Student: The target is an (S)-ureidoglycine aminohydrolase cupin domain-containing protein from Alphaproteobacteria.

Target sequence: MTTLLQQVAPTGDVEHDKPAPDRLIAGDPDFTTWNLEERDGLYAGIWKSTPGKWRVVYDEWEYFRILSGVSILTDADGTETRLEAGDSYILRPGFEGTWEVVETTTKDYVIRL

Starting minibinder sequence: EYSEYEREILEEAARELVEILRRSGFDDVEYFYDDDDNEVIVLVGDNRFYIARGKSLRDYVREFRKYFKDDDELFREIMRVLFKAHRRLYR

Predicted structure:
């Protein structure tokens, strides 16, 4: 039975992972993902990471909002964006750079393939 | 270029897919790693499915959905495995 209204919260199905070692720049970050929507081409949930820094490549459209913590997202040109609770952004396919977690960060997100 | 980390991530995804498919009733399921192309090939009967760093999530949806179009739950399980591997490699 699927509810038609669901709160976005860190409950339910959870996955743990880490960036592949060849992407790691600093620290030993641990990722936690709460998968709240997993339909054909639409993914939504909550993601959390402990401190660390790693290379990222985003080839999907994503909206995210920072719920807690402090992170720094750096693009291919070297432009740094500080991410704090309440900040929201759209990532578009083609973004390459680094994600650094300064203080354990949580975000909610919507990814559309 | 091939890396040991990449191969481990791809093979782990393959083993998870094989397990999911076998539990769902597919008897003729296995995988192997192709050293020449640095990709995993999952065999389901006469069908081949490719898992590789160069594949996007959209590629996986297109390729896997066609074969599993009548089983939304199985398709969702398959995509969860592939998304997890993708997150480790890119995100």
């Amino acid at each position: 039975m699927t509810t038609l209204l669901q709160q976005v919260a860190p409950t339910g199905d959870v996955e743990h992972d880490k960036p592949a070692p060849d992407r790691l720049i600093a620290g030993d970050p641990d990722f936690t993902t709460w998968n709240l929507e997993e339909r054909d081409g639409l993914y939504a949930g909550i993601w959390k990471s402990t401190p660390g820094k790693w290379r990222v490549v985003y080839d999907e459209w994503e909206y995210f909002r920072i719920l807690s913590g402090v992170s720094i997202l750096t693009d291919a040109d070297g432009t740094e964006t500080r991410l704090e609770a309440g900040d929201s952004y759209i990532l578009r396919p083609g973004f390459e750079g680094t994600w650094e977690v300064v203080e354990t960060t949580t975000k909610d997100y919507v990814i559309r393939l | 270029e091939y890396s040991e980390y990449e191969r481990e991530i791809l093979e782990e995804a393959a083993r998870e897919l094989v397990e999911i498919l076998r539990r769902s009733g597919f008897d003729d399921v296995e995988y192997f790693y192709d050293d020449d192309d640095n990709e995993v090939i999952v065999l389901v009967g006469d069908n081949r499915f490719y898992i590789a760093r160069g594949k996007s999530l959209r590629d996986y949806v297109r390729e896997f959905r066609k074969y599993f179009k009548d089983d939304d739950e199985l398709f969702r399980e398959i995509m969860r495995v592939l998304f997890k591997a993708h997150r480790r490699l890119y995100r």

Tutor: The structures and binding effects here are all computed, so treat them as plausible estimates rather than measurements.

Student: What happens with Arg58Glu in the binder's second helix?

Tutor: It is expected to hurt badly. Arg58 only grazes the target's Asp59, Glu60 and Leu113, yet with glutamate the binder cannot be placed reliably. Putting a negative charge beside two acidic residues probably causes repulsion.

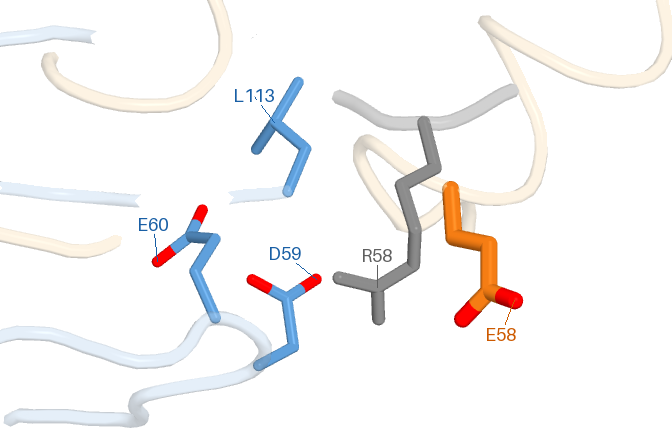
Arg58Glu, with the old side chain in gray, the new one in orange, and target Asp59, Glu60 and Leu113 in blue. In every panel, a dashed line is a polar contact in that particular model; a bond that most other predictions lack is treated as absent in the text.

Student: What about Arg80Thr, in the third helix?

Tutor: That candidate is a poorer predicted binder. Arg80 forms salt bridges with target Asp13 and Glu38 and lies against Glu15. Threonine merely touches Glu38, and the binder's Arg87 also loses its bridge to target Asp17. A short, neutral side chain seems unable to span this acidic patch.

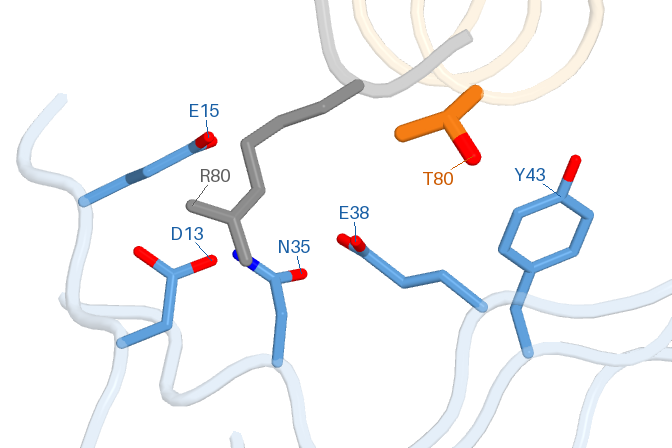
Arg80Thr with target Asp13, Glu15, Asn35, Glu38 and Tyr43.

Student: And Phe83Ala, a turn further along?

Tutor: The calculation strongly disfavors it. Phe83 rests against target Tyr43 and Ile111, a hydrophobic contact in a largely charged interface. With alanine, no dependable complex emerges, presumably because a methyl group cannot fill the space the ring leaves.

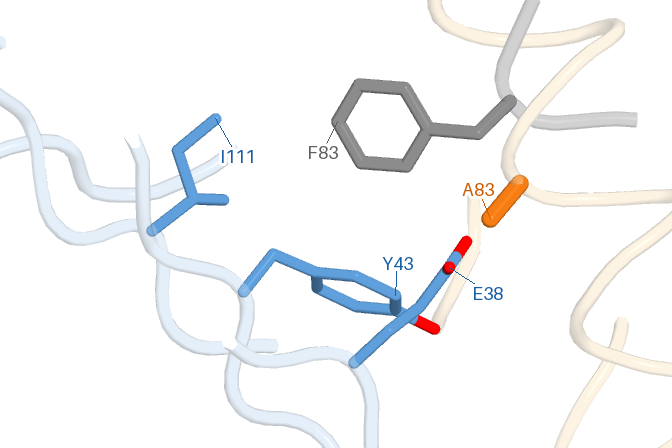
Phe83Ala beside target Glu38, Tyr43 and Ile111.

Student: How does Leu57Val fare in the second helix?

Tutor: It gives a much poorer predicted binder. Both side chains touch target Glu60 and Leu113, so the local contacts do not explain the drop. Elsewhere, binder Arg87 loses its links to target Asp17 and Arg23. Valine is shorter and less suited to helices, which might shift how the binder sits.

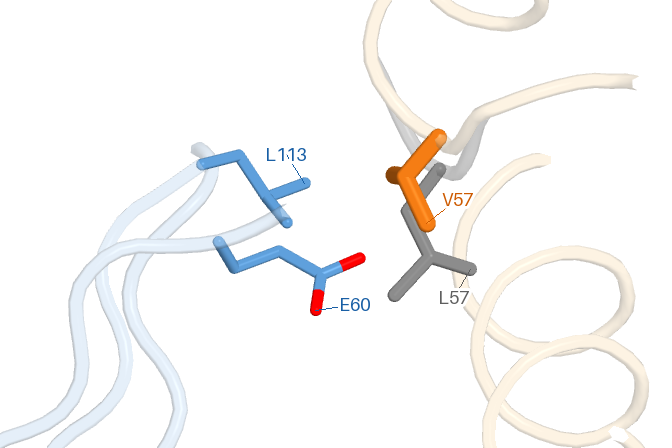
Leu57Val with target Glu60 and Leu113.

Student: What does Tyr5Asn do in the first helix?

Tutor: It is expected to help, and this candidate becomes the parent sequence. Tyrosine lies against target Pro21 and Asp22, while asparagine touches only Pro21. Binder Arg88 gains a hydrogen bond to the backbone of target Lys18, although binder Arg65 loses its salt bridge to Asp40. A smaller residue may let the binder settle more comfortably against this stretch.

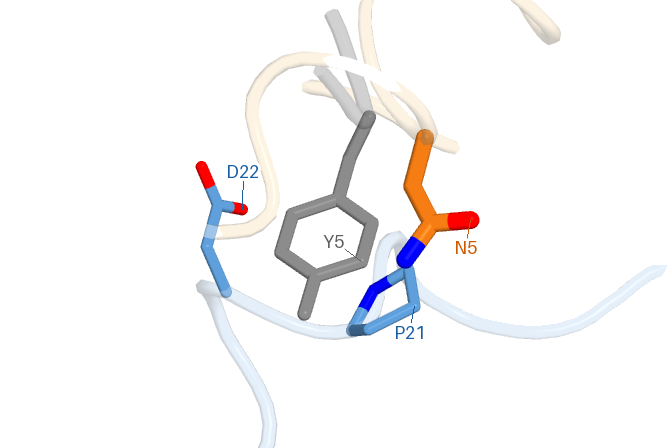
Tyr5Asn next to target Pro21 and Asp22.

Student: With Asn5 in place, what about Lys84Arg in the third helix?

Tutor: Predicted binding is about the same, so the parent sequence keeps lysine. Lys84 touches target Glu15. Arginine retains that contact and adds a salt bridge to Asp17 and a hydrogen bond to the backbone of His16. Extra contacts evidently need not add up to an advantage.

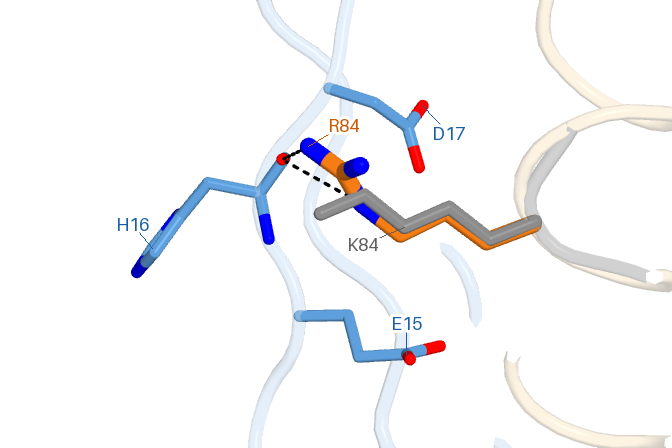
Lys84Arg with target Glu15, His16 and Asp17.

Student: And Arg76Asp, earlier in that helix?

Tutor: This change is heavily disfavored. In the parent sequence, Arg76 makes a salt bridge with target Glu38. Aspartate instead touches Arg39 and hydrogen-bonds to the backbone of Asp40, close to that residue's own negative charge. Trading attraction for repulsion is the likely cost, and binder Arg80 loses its bridge to target Asp13 too.

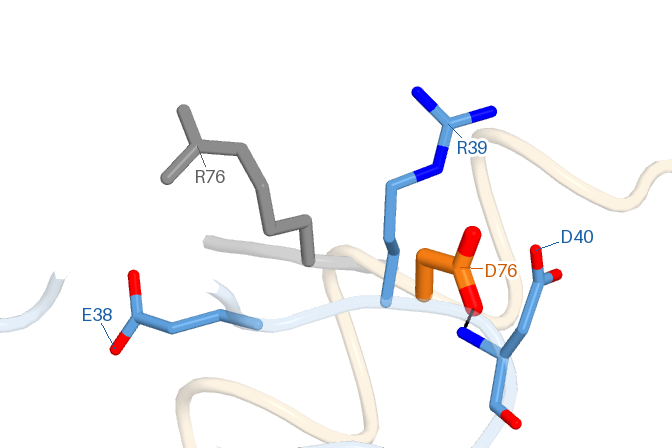
Arg76Asp near target Glu38, Arg39 and Asp40.

Student: What comes of Tyr90Val, near the binder's C-terminus?

Tutor: It makes a better predicted binder and joins Asn5 in the parent sequence. Either residue sits against target Val57 and uses its backbone to hydrogen-bond with Arg23 and the Val57 backbone. The gains lie elsewhere: binder Met79, Arg80 and Lys84 now touch target Tyr43, Asn35 and Asp17, respectively. Perhaps compact valine lets the third helix seat more closely.

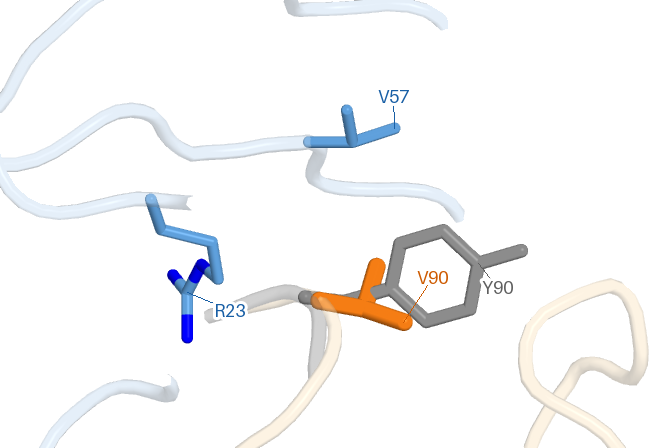
Tyr90Val with target Arg23 and Val57.

Student: How about Arg53Gln, in a binder loop?

Tutor: The calculation disfavors it. Arg53 forms a salt bridge with target Asp22, whereas glutamine hardly reaches that residue. This suggests that the position needs charge or length, and polarity alone is insufficient.

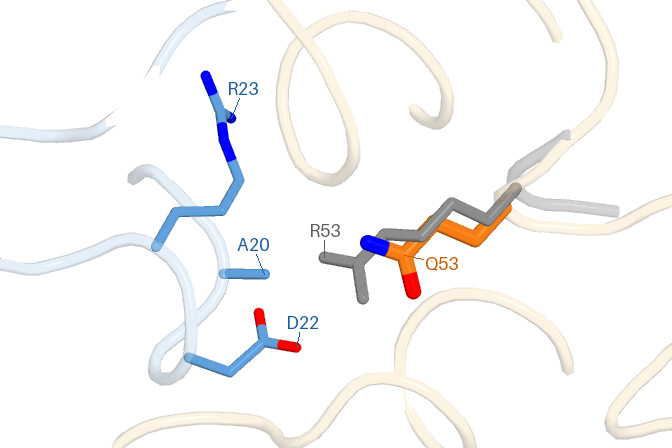
Arg53Gln beside target Ala20, Asp22 and Arg23.

Student: What does Lys84Arg do now that Val90 is present?

Tutor: Again it is expected to make little difference, and lysine stays. Here Lys84 lies against target Asp17. Arginine forms a salt bridge with it, touches Glu15 and bonds to the His16 backbone. Binder Arg88, however, loses its hydrogen bond to target Lys18, so gains and losses may cancel.

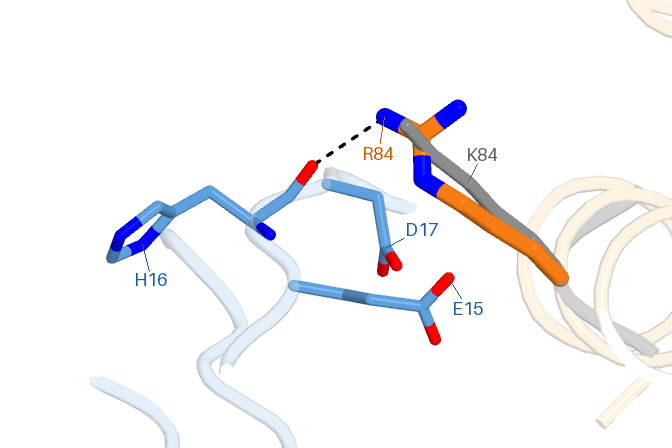
Lys84Arg in the Val90 background, with target Glu15, His16 and Asp17.

Student: And Arg80Thr in this parent sequence?

Tutor: Here it is expected to hurt severely. Arg80 now touches target Asn35 as well as Glu15, while bridging to Asp13 and Glu38. Threonine offers just a hydrogen bond to Glu38, and binder Arg76, Lys84 and Arg88 all lose contacts. The long arginine may help hold its neighbors in position.

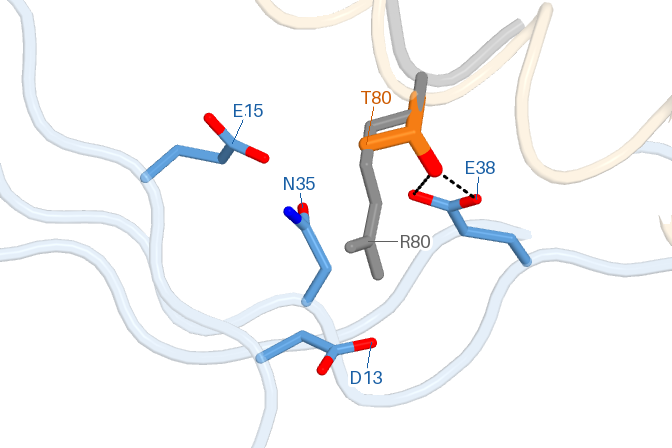
Arg80Thr with target Asp13, Glu15, Asn35 and Glu38.

Student: What about Ser56Thr, in the loop before the second helix?

Tutor: The calculation is essentially indifferent, and serine is retained. Ser56 has no consistent contact with the target, while threonine touches target Asp59. An extra methyl group beside a charged residue probably offers little.

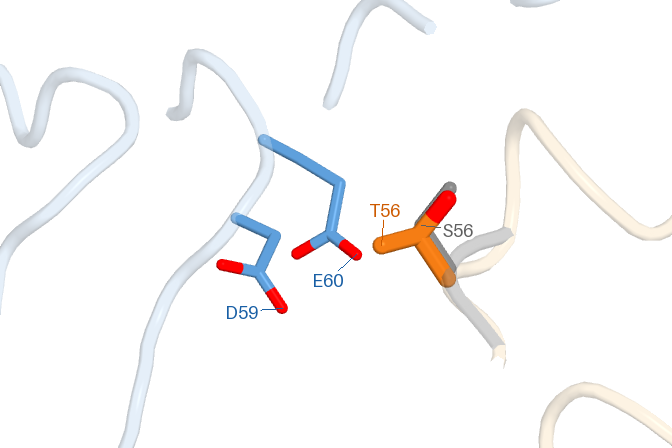
Ser56Thr near target Asp59 and Glu60.

Student: What if Asn5Tyr restores the original residue?

Tutor: The result is a poorer predicted binder. Both residues touch target Pro21, but with tyrosine the hydrogen bond from binder Arg88 to target Lys18 disappears, mirroring the earlier change. That bond may be only part of the story, since Lys84Arg loses it at no clear cost.

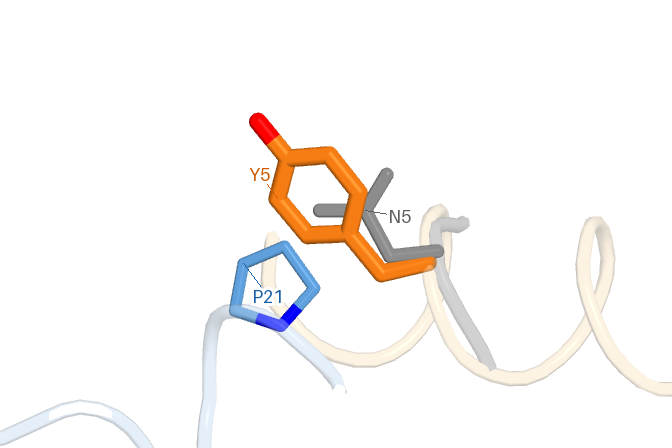
Asn5Tyr beside target Pro21.

Student: How does Arg87Asn fare in the third helix?

Tutor: It is strongly disfavored. Arg87 forms salt bridges with target Glu15 and Asp17, lies against Phe31 and Thr33, and hydrogen-bonds to Thr33. Asparagine keeps only the bond from its backbone to target Arg23. It apparently lacks both the reach and the charge for this site.

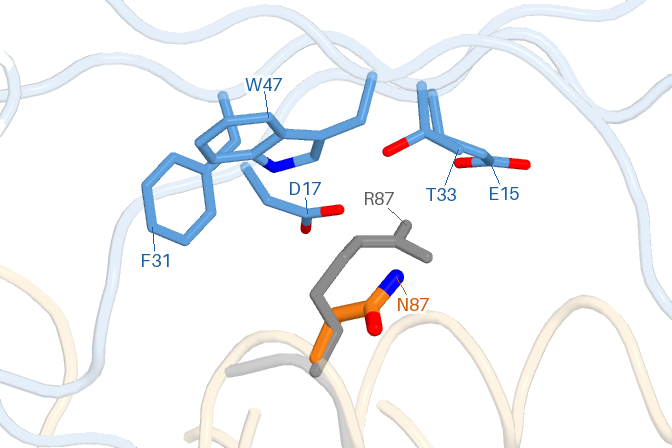
Arg87Asn with target Glu15, Asp17, Phe31, Thr33 and Trp47.

Student: And Val90Asn?

Tutor: That is expected to hurt. The backbone hydrogen bonds to target Arg23 and Val57 survive, but the packing against Val57 goes. Taken with the tyrosine result, this suggests a preference for a side chain that is both nonpolar and compact.

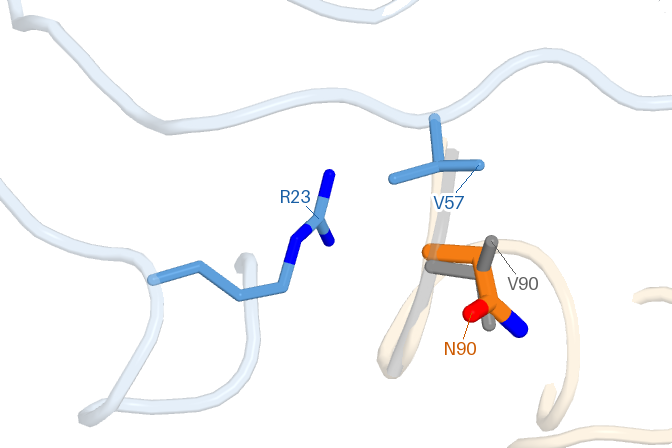
Val90Asn next to target Arg23 and Val57.

Student: What happens with Arg87Gln?

Tutor: This candidate is a poorer predicted binder, though the drop is smaller than with asparagine. Glutamine preserves the hydrogen bond to target Thr33 and the backbone link to Arg23, but loses arginine's salt bridges and its contact with Phe31. Being longer than asparagine may recover part of arginine's role, with the charge still missing.

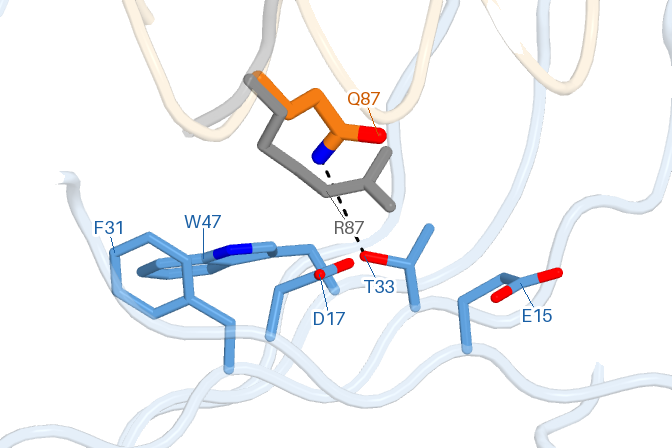
Arg87Gln with target Glu15, Asp17, Phe31, Thr33 and Trp47.

Student: What about Leu89Asn, toward the end of the third helix?

Tutor: It is expected to hurt greatly. Leu89 only brushes target Ala20 and Arg23, yet asparagine leaves the binder's placement uncertain. Such light contacts do not explain the loss. Leucine might support the binder's own fold, and asparagine is a poor helix former.

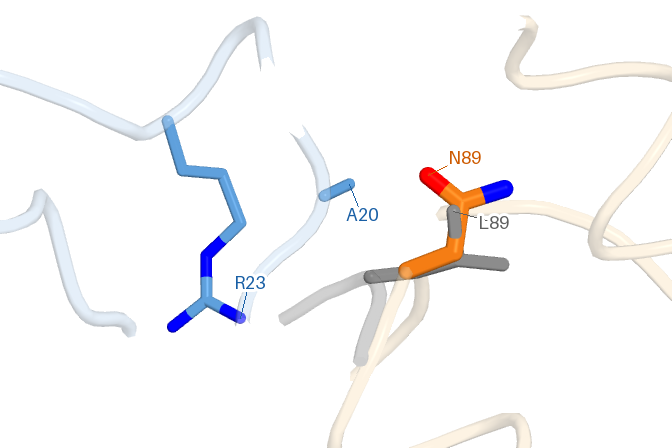
Leu89Asn laid onto the parent sequence's pose, with target Ala20 and Arg23.

Student: And Arg88His, next door?

Tutor: The calculation disfavors it sharply. Arg88 lies along target Asp17 and hydrogen-bonds to the Lys18 backbone, while its own backbone bonds to Ala20 and Arg23. Histidine yields no trustworthy arrangement of the complex. Its shorter, mostly neutral ring probably cannot secure this segment in the same way.

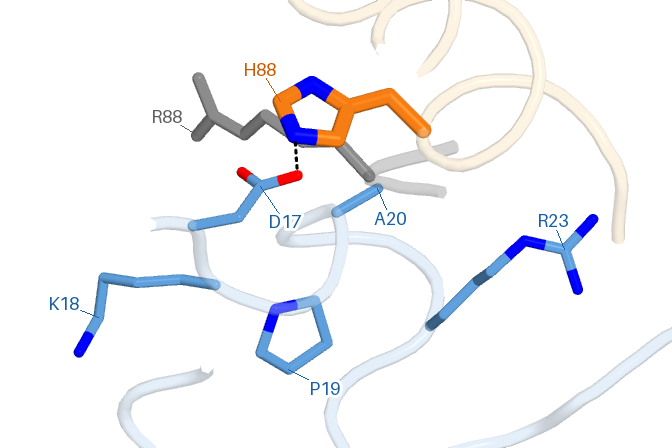
Arg88His with target Asp17, Lys18, Pro19, Ala20 and Arg23.

Student: Which candidate is best overall?

Tutor: The one carrying Tyr5Asn and Tyr90Val. It is a far better predicted binder than the starting design, and its interface is modelled with confidence.

Final sequence: EYSENEREILEEAARELVEILRRSGFDDVEYFYDDDDNEVIVLVGDNRFYIARGKSLRDYVREFRKYFKDDDELFREIMRVLFKAHRRLVR

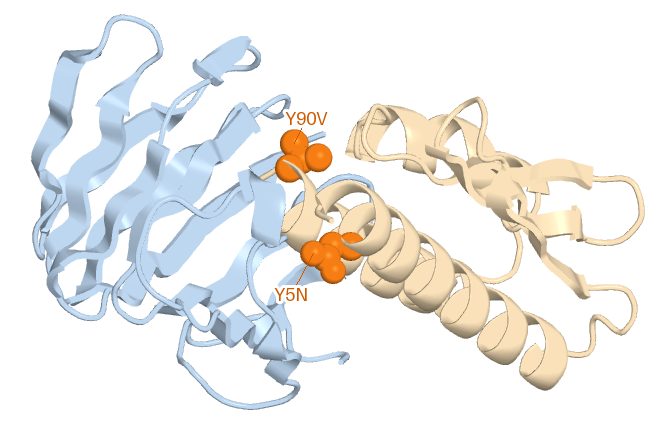
The whole final complex, with the target in pale blue, the binder in pale orange, and the side chains from Tyr5Asn and Tyr90Val as orange spheres.

Student: So what does this target want from a binder?

Tutor: The predictions favor a helix that presents long, positive side chains to the target's acidic surface. Binder Arg76 pairs with target Glu38, Arg80 with Asp13 and Glu38, and Arg87 with Glu15 and Asp17, while Arg88 lies along Asp17 and Lys18. Outside that helix, they favor Arg53 facing target Asp22 and Arg58 near Asp59 and Glu60. Binder Arg91 also bridges to target Glu60 and Glu62, though no candidate tests it.

Among the binder's uncharged residues, they favor a large hydrophobic side chain such as Phe83 against target Tyr43 and Ile111, leucines at 57 and 89, compact valine at 90 against Val57, and the smaller asparagine over tyrosine at 5 beside Pro21. Position 84 accepts lysine or arginine, and position 56 serine or threonine.

The changes they disfavor are acidic residues at 58 or 76, shorter neutral replacements for the interface arginines, trimming Phe83 or Leu57, and polar asparagine at 89 or 90.